# Substitutions in a minibinder against mouse cornifelin

Target, cornifelin from Mus musculus: MSYPVTSQPQCANTCYQTQLSDWHTGLTDCCNDMPVCLCGTFAPLCLACRISDDFGECCCAPYLPGGLHSLRTGMRERYHIQGSVGHDWAALTFCLPCALCQMARELKIRE

Starting binder: HHHNLSKAQRKVARIVLKRLVRIGLKIGLKMEMAVIKKIERKLKKAGFSPKGVKAFVKHMKKETREETKIRKILLMAMIDYALN

This is the structural model for those sequences.
């Protein structure tokens, strides 16, 4: 049979293989949303405040010790995104604008 | 060697991009300071002590200025790497 069976519910294959999802955009895919990219480059703490507000946390959370880590890990858990606390730390430590932009893009996609 | 036009164009691009980065970082810092002022107002309305609010605002401003300095260095280095 050369025809795909498309009349059935399509959850089985996708759900079976994607119980854990991935970020919709890569950590370094900054050009996918230029307004977010510019904000993360020139005013990352403004972007962090917006992410925090959109996630349901206080705008001050990014200034608390571990606040950004908690937001990123909390986002991964809420949306069942694969990763680890160690990767969250590395992304925020070595490329803060990249991590914030990825989180902002993800929130826009999942709204 | 002396590859005039391409090399000269890269020098001009570096100067222009670095100026734009400095301008963007100044605007971004102003926006971040406005966010800190918003947070300060919320903390005062919540009834936190004036000394505690002042100390936390000082902390936020210090961290924001230091982070901006680091980003400036990184952005300038990236421009030099890409256009040298």

All structures and effects on binding are computed from a model of the complex rather than measured.

## Phe56→Val

Phe56→Val is predicted to be a large loss for binding. The phenylalanine, in the binder's second helix, rests against target Leu64, whereas valine finds no steady partner. The short side chain probably cannot span the gap, and contacts gained along the first helix do not compensate. The starting binder remains the parent sequence.

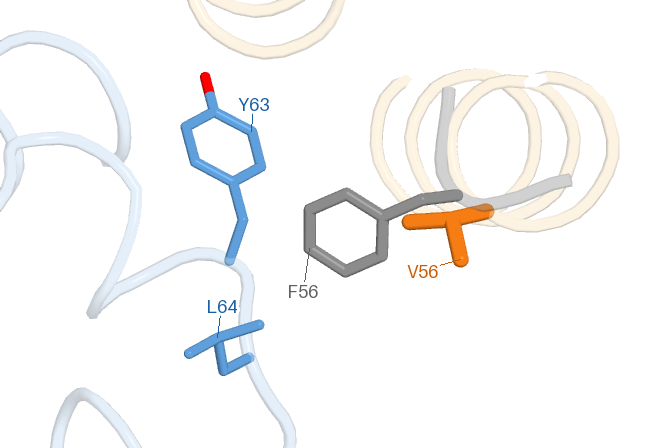
Phe56→Val beside target Tyr63 and Leu64, with the old side chain in gray, the new one in orange and target residues in blue. Here and below, any dashes link polar atoms that lie close in one sampled model; the text counts only contacts that most of the models share.

## Thr64→Met

Thr64→Met, also in the second helix, weakens predicted binding. Both side chains meet target Leu45, but the first helix shifts its contacts: binder Glu32, Val35 and Ile39 lose target Cys46, Cys49 and Cys59, respectively, while others form with target Pro44 and Tyr63. Methionine's extra length may disturb the overall fit, and the substitution is dropped.

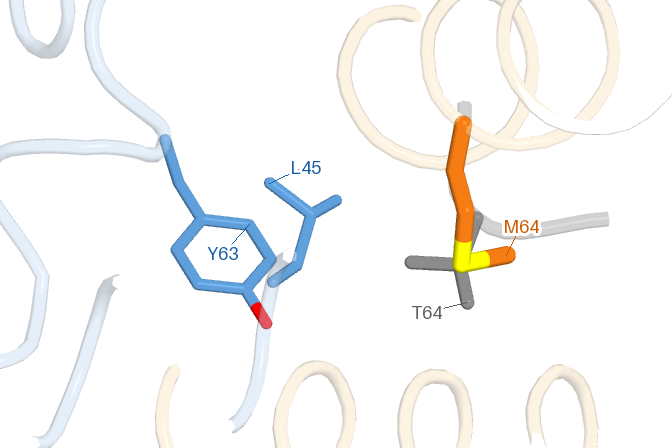
Thr64→Met with target Leu45 and Tyr63.

## Gly24→Leu

For Gly24→Leu, in the first helix, the prediction is reduced binding. Glycine only grazes target Phe42, while leucine lies against the ring, as does binder Leu75 in this mutant. These added nonpolar contacts do not explain the decline. Glycine stays.

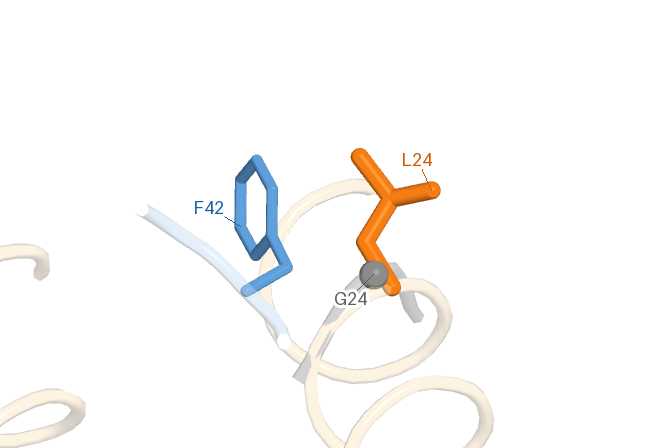
Gly24→Leu beside target Phe42.

## Arg65→Lys and Leu74→Arg

The mutant carrying Arg65→Lys and Leu74→Arg is predicted to bind about as well as the parent sequence. Both sites are in the second helix. Position 65 has no steady target contact with either side chain, and Arg74 only brushes target Thr93, which may explain the tolerance. Binder Arg71 also loses its hydrogen bond to the target Thr41 backbone. Neither substitution is kept.

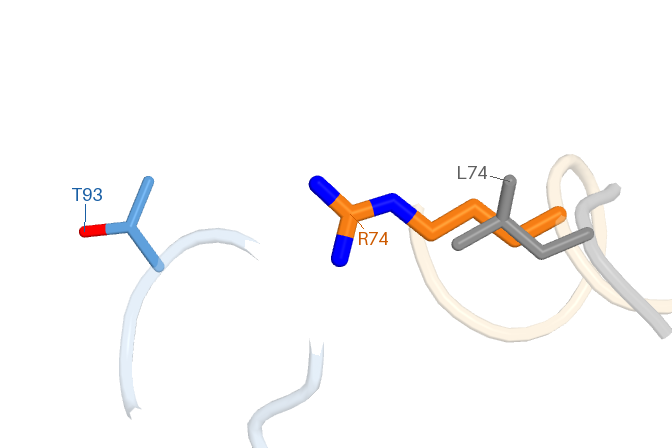
Leu74→Arg near target Thr93.

## Val35→Leu

In the model, Val35→Leu appears to leave the binder better at binding the target. Valine and leucine at this first-helix position both sit against Cys46 and Cys49, on one face of a target helix. Since the partners are unchanged, leucine's longer reach plausibly gives a closer fit to the same surface. This mutant becomes the parent sequence.

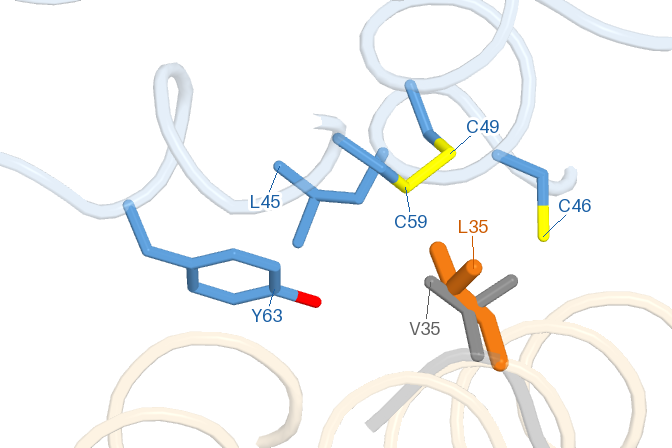
Val35→Leu among target Leu45, Cys46, Cys49, Cys59 and Tyr63.

## Leu35→Ala and Arg65→Lys

Together, Leu35→Ala and Arg65→Lys are a predicted loss for binding. Alanine scarcely reaches target Cys46 and gives up Cys49, while position 65 still has no steady partner. Binder Ile39 also loses target Cys60 and Tyr63, and binder Thr64 loses a hydrogen bond to that tyrosine. Shortening residue 35 is the likelier cause, though it is not tested alone. The parent sequence stands.

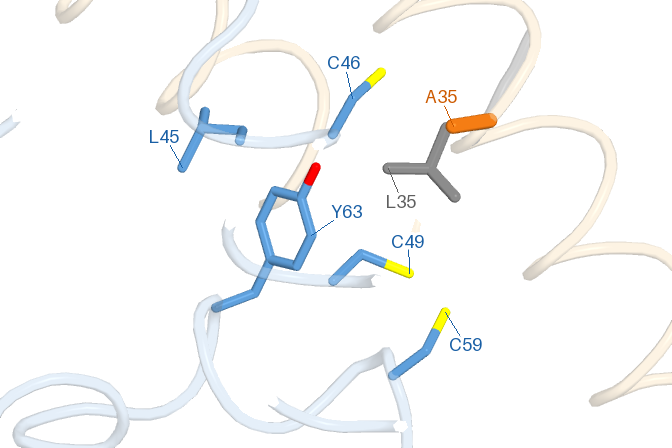
Leu35→Ala with target residues including Cys46 and Cys49.

## Leu35→Met

Leu35→Met leaves predicted binding essentially unchanged. Methionine retains target Cys46 and Cys49 and extends to Leu45 and Tyr63, while binder Glu32 loses target Cys46. The broader contact may be offset by the cost of ordering a more flexible side chain. Leucine is retained.

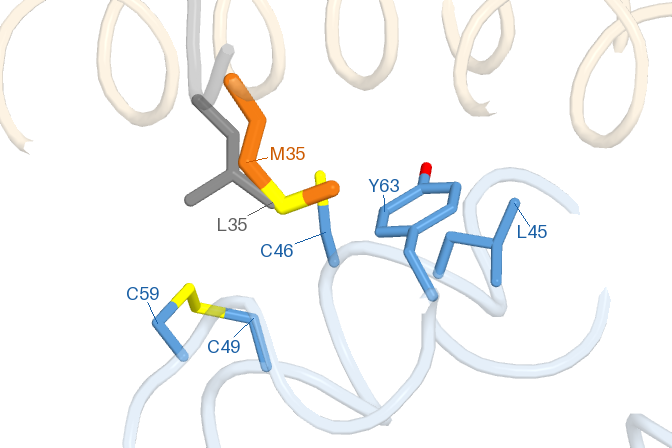
Leu35→Met among target Leu45, Cys46, Cys49, Cys59 and Tyr63.

## His59→Trp and Thr64→Met

For His59→Trp with Thr64→Met, the prediction is greatly reduced binding. His59, in the binder's second helix, hydrogen-bonds to the backbone of target Tyr63, whereas tryptophan here only leans on that residue. Met64 still meets target Leu45 but lacks threonine's hydrogen bond to Tyr63. Losing these polar links may be costly, and Thr64→Met was already unfavorable alone, but the share of each substitution is unresolved. The pair is discarded.

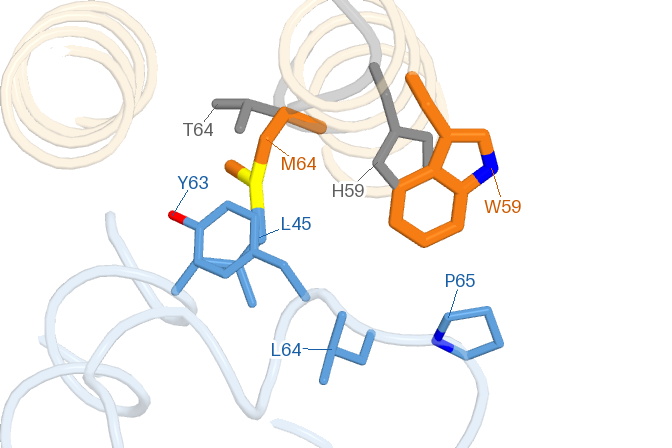
His59→Trp and Thr64→Met with target Leu45, Tyr63, Leu64 and Pro65.

## Leu35→Glu and Glu67→Val

With Leu35→Glu and Glu67→Val, the binder is expected to be about as effective as the parent sequence. Glu35 keeps target Cys46 and Cys49, perhaps because its methylene groups stand in for leucine. In the second helix, Glu67 only skims target Pro44 and Leu96, whereas valine settles against target Leu45. Binder Ile39 loses target Cys60 and Tyr63, so gains and losses may cancel. Neither substitution is carried forward.

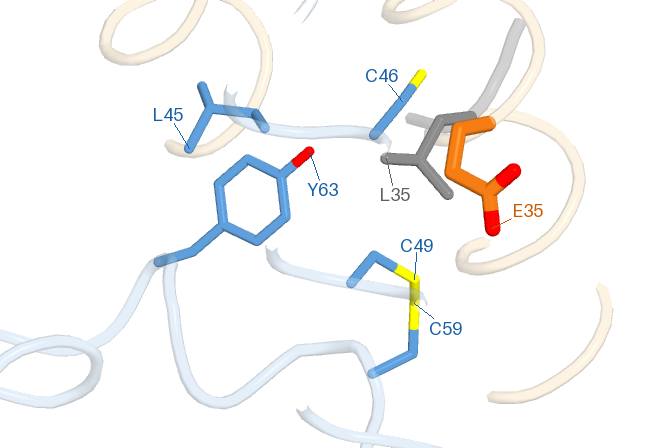
Leu35→Glu with target residues including Cys46 and Cys49.

## His59→Trp and Glu63→Leu

In the model, His59→Trp with Glu63→Leu appears to make the binder better at binding the target. This time tryptophan preserves the hydrogen bond to the target Tyr63 backbone. One helical turn along, binder Glu63 has no steady contact, but its replacement lies against the same tyrosine.

A nonpolar neighbor suits an aromatic ring, and the arrangement seems to outweigh the loss of binder Thr64's hydrogen bond and of binder Ile39's contact with target Cys60. Neither substitution is tested alone, and both enter the parent sequence.

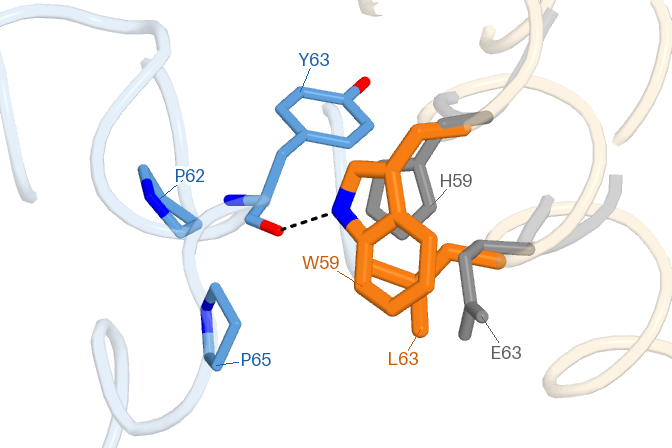
His59→Trp and Glu63→Leu with target Pro62, Tyr63 and Pro65.

## Arg71→Gly

Arg71→Gly is a slight predicted gain for binding. The second-helix arginine hydrogen-bonds to the target Thr41 backbone and rests on target Pro44. Glycine does neither, and binder Glu67 takes up contact with Pro44. That exchange may soften the loss, but the contacts do not clearly explain an improvement. The substitution joins the parent sequence.

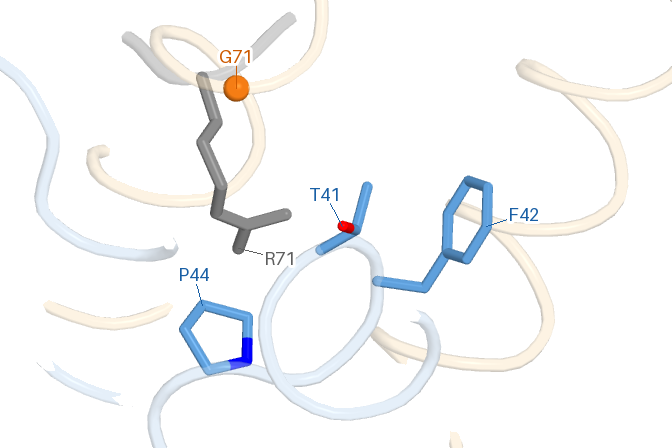
Arg71→Gly near target Thr41, Phe42 and Pro44.

## Ile39→Leu

Ile39→Leu leaves modelled binding about the same. Either isomer reaches from the first helix to target Cys59 and Tyr63, although binder Phe56 loses that tyrosine in the mutant. Nonpolar bulk seems to matter more here than branching. Isoleucine stays.

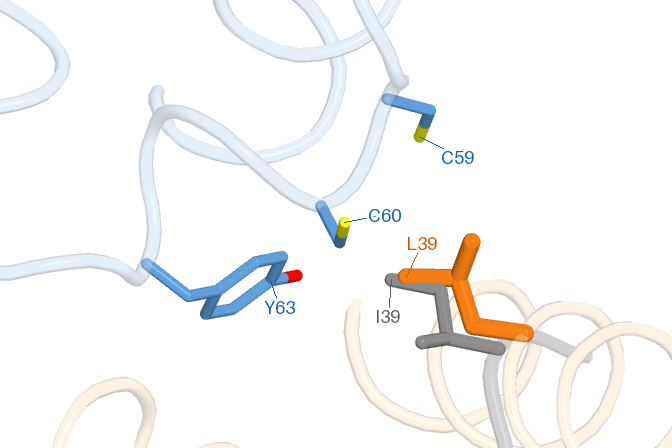
Ile39→Leu with target Cys59, Cys60 and Tyr63.

## Trp59→Tyr and Glu67→Gln

For Trp59→Tyr with Glu67→Gln, the prediction is little effect on binding. Tyr59 maintains the hydrogen bond to the target Tyr63 backbone, and residue 67 trades target Pro44 for Leu96. Target Cys60 passes from binder Phe56 to Ile39. These exchanges may roughly balance, and the parent sequence is unchanged.

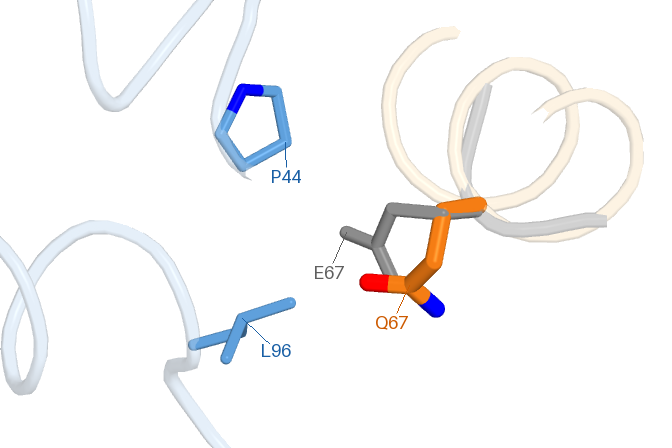
Glu67→Gln with target Pro44 and Leu96.

## Met31→Val and Met60→Lys

The mutant combining Met31→Val and Met60→Lys is predicted to be a far weaker binder than the parent sequence. Before substitution, Met31 in the first helix makes only glancing contact with target Cys46, while Met60 in the second lies against target Tyr63. The mutant cannot be placed reliably on the target, so its contacts are unknown. Burying lysine's charge is a plausible cause, but valine may also contribute. Both are rejected.

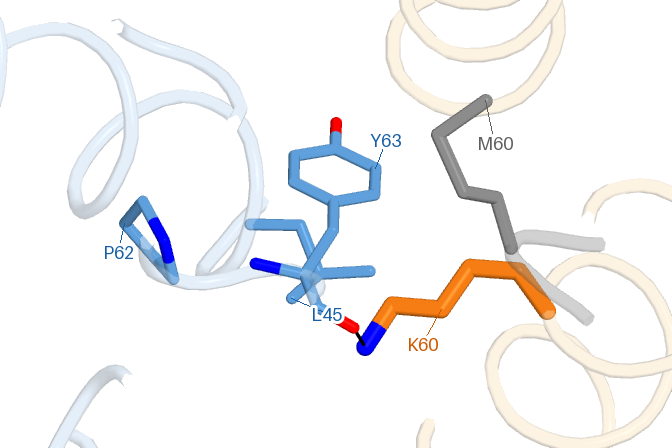
Met60→Lys with target Leu45, Pro62 and Tyr63.

## Trp59→Tyr

In the model, Trp59→Tyr alone appears to leave the binder worse at binding the target. The hydrogen bond to the target Tyr63 backbone persists, and binder Ile39 gains target Cys60. However, binder Phe56 loses target Cys60 and Tyr63, and binder Glu67 loses target Pro44. The larger indole ring may help seat the second helix, and the earlier neutral pairing suggests that Gln67 can offset its removal. Tryptophan is retained.

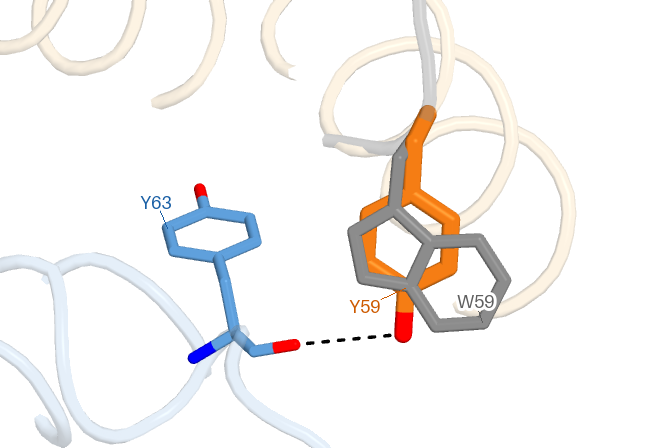
Trp59→Tyr beside target Tyr63.

## Val35→Leu, His59→Trp, Glu63→Leu and Arg71→Gly combined

The best design carries these four substitutions. Its interface is confidently modelled, and its predicted binding is far better than that of the starting binder.

Final sequence: HHHNLSKAQRKVARIVLKRLVRIGLKIGLKMEMALIKKIERKLKKAGFSPKGVKAFVKWMKKLTREETKIGKILLMAMIDYALN

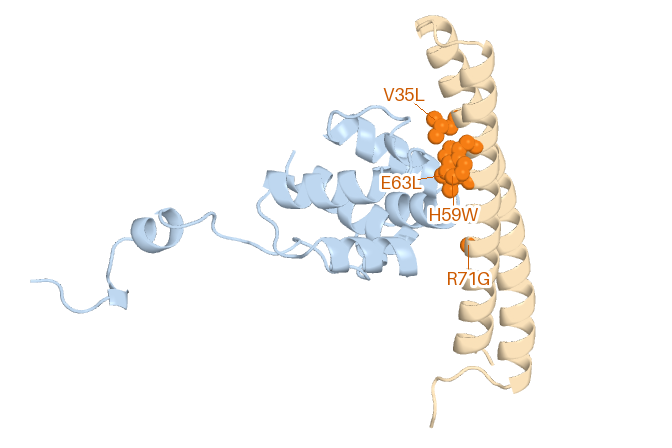
The final complex, with the target in pale blue, the binder in pale orange and the side chains that differ from the start as orange spheres.

The predictions favor a largely nonpolar face formed by two helices. Binder Ile39, Phe56, Met60 and Leu63 gather around target Tyr63, while Trp59 hydrogen-bonds to its backbone. Nearby, binder Leu25 covers target Phe42, binder Glu32 hydrogen-bonds to the target Leu45 backbone, and binder Leu35 meets target Cys46 and Cys49.

Position 35 appears to need more reach than valine provides, with leucine and methionine comparable and glutamate tolerated alongside Val67. Position 39 accepts isoleucine or leucine, position 56 favors phenylalanine over valine, and position 59 favors tryptophan over tyrosine unless Gln67 is present. Arginine at 71 is dispensable. The predictions argue against leucine at 24, methionine at 64, and lysine at 60 together with valine at 31. Added contact alone does not reliably improve predicted binding.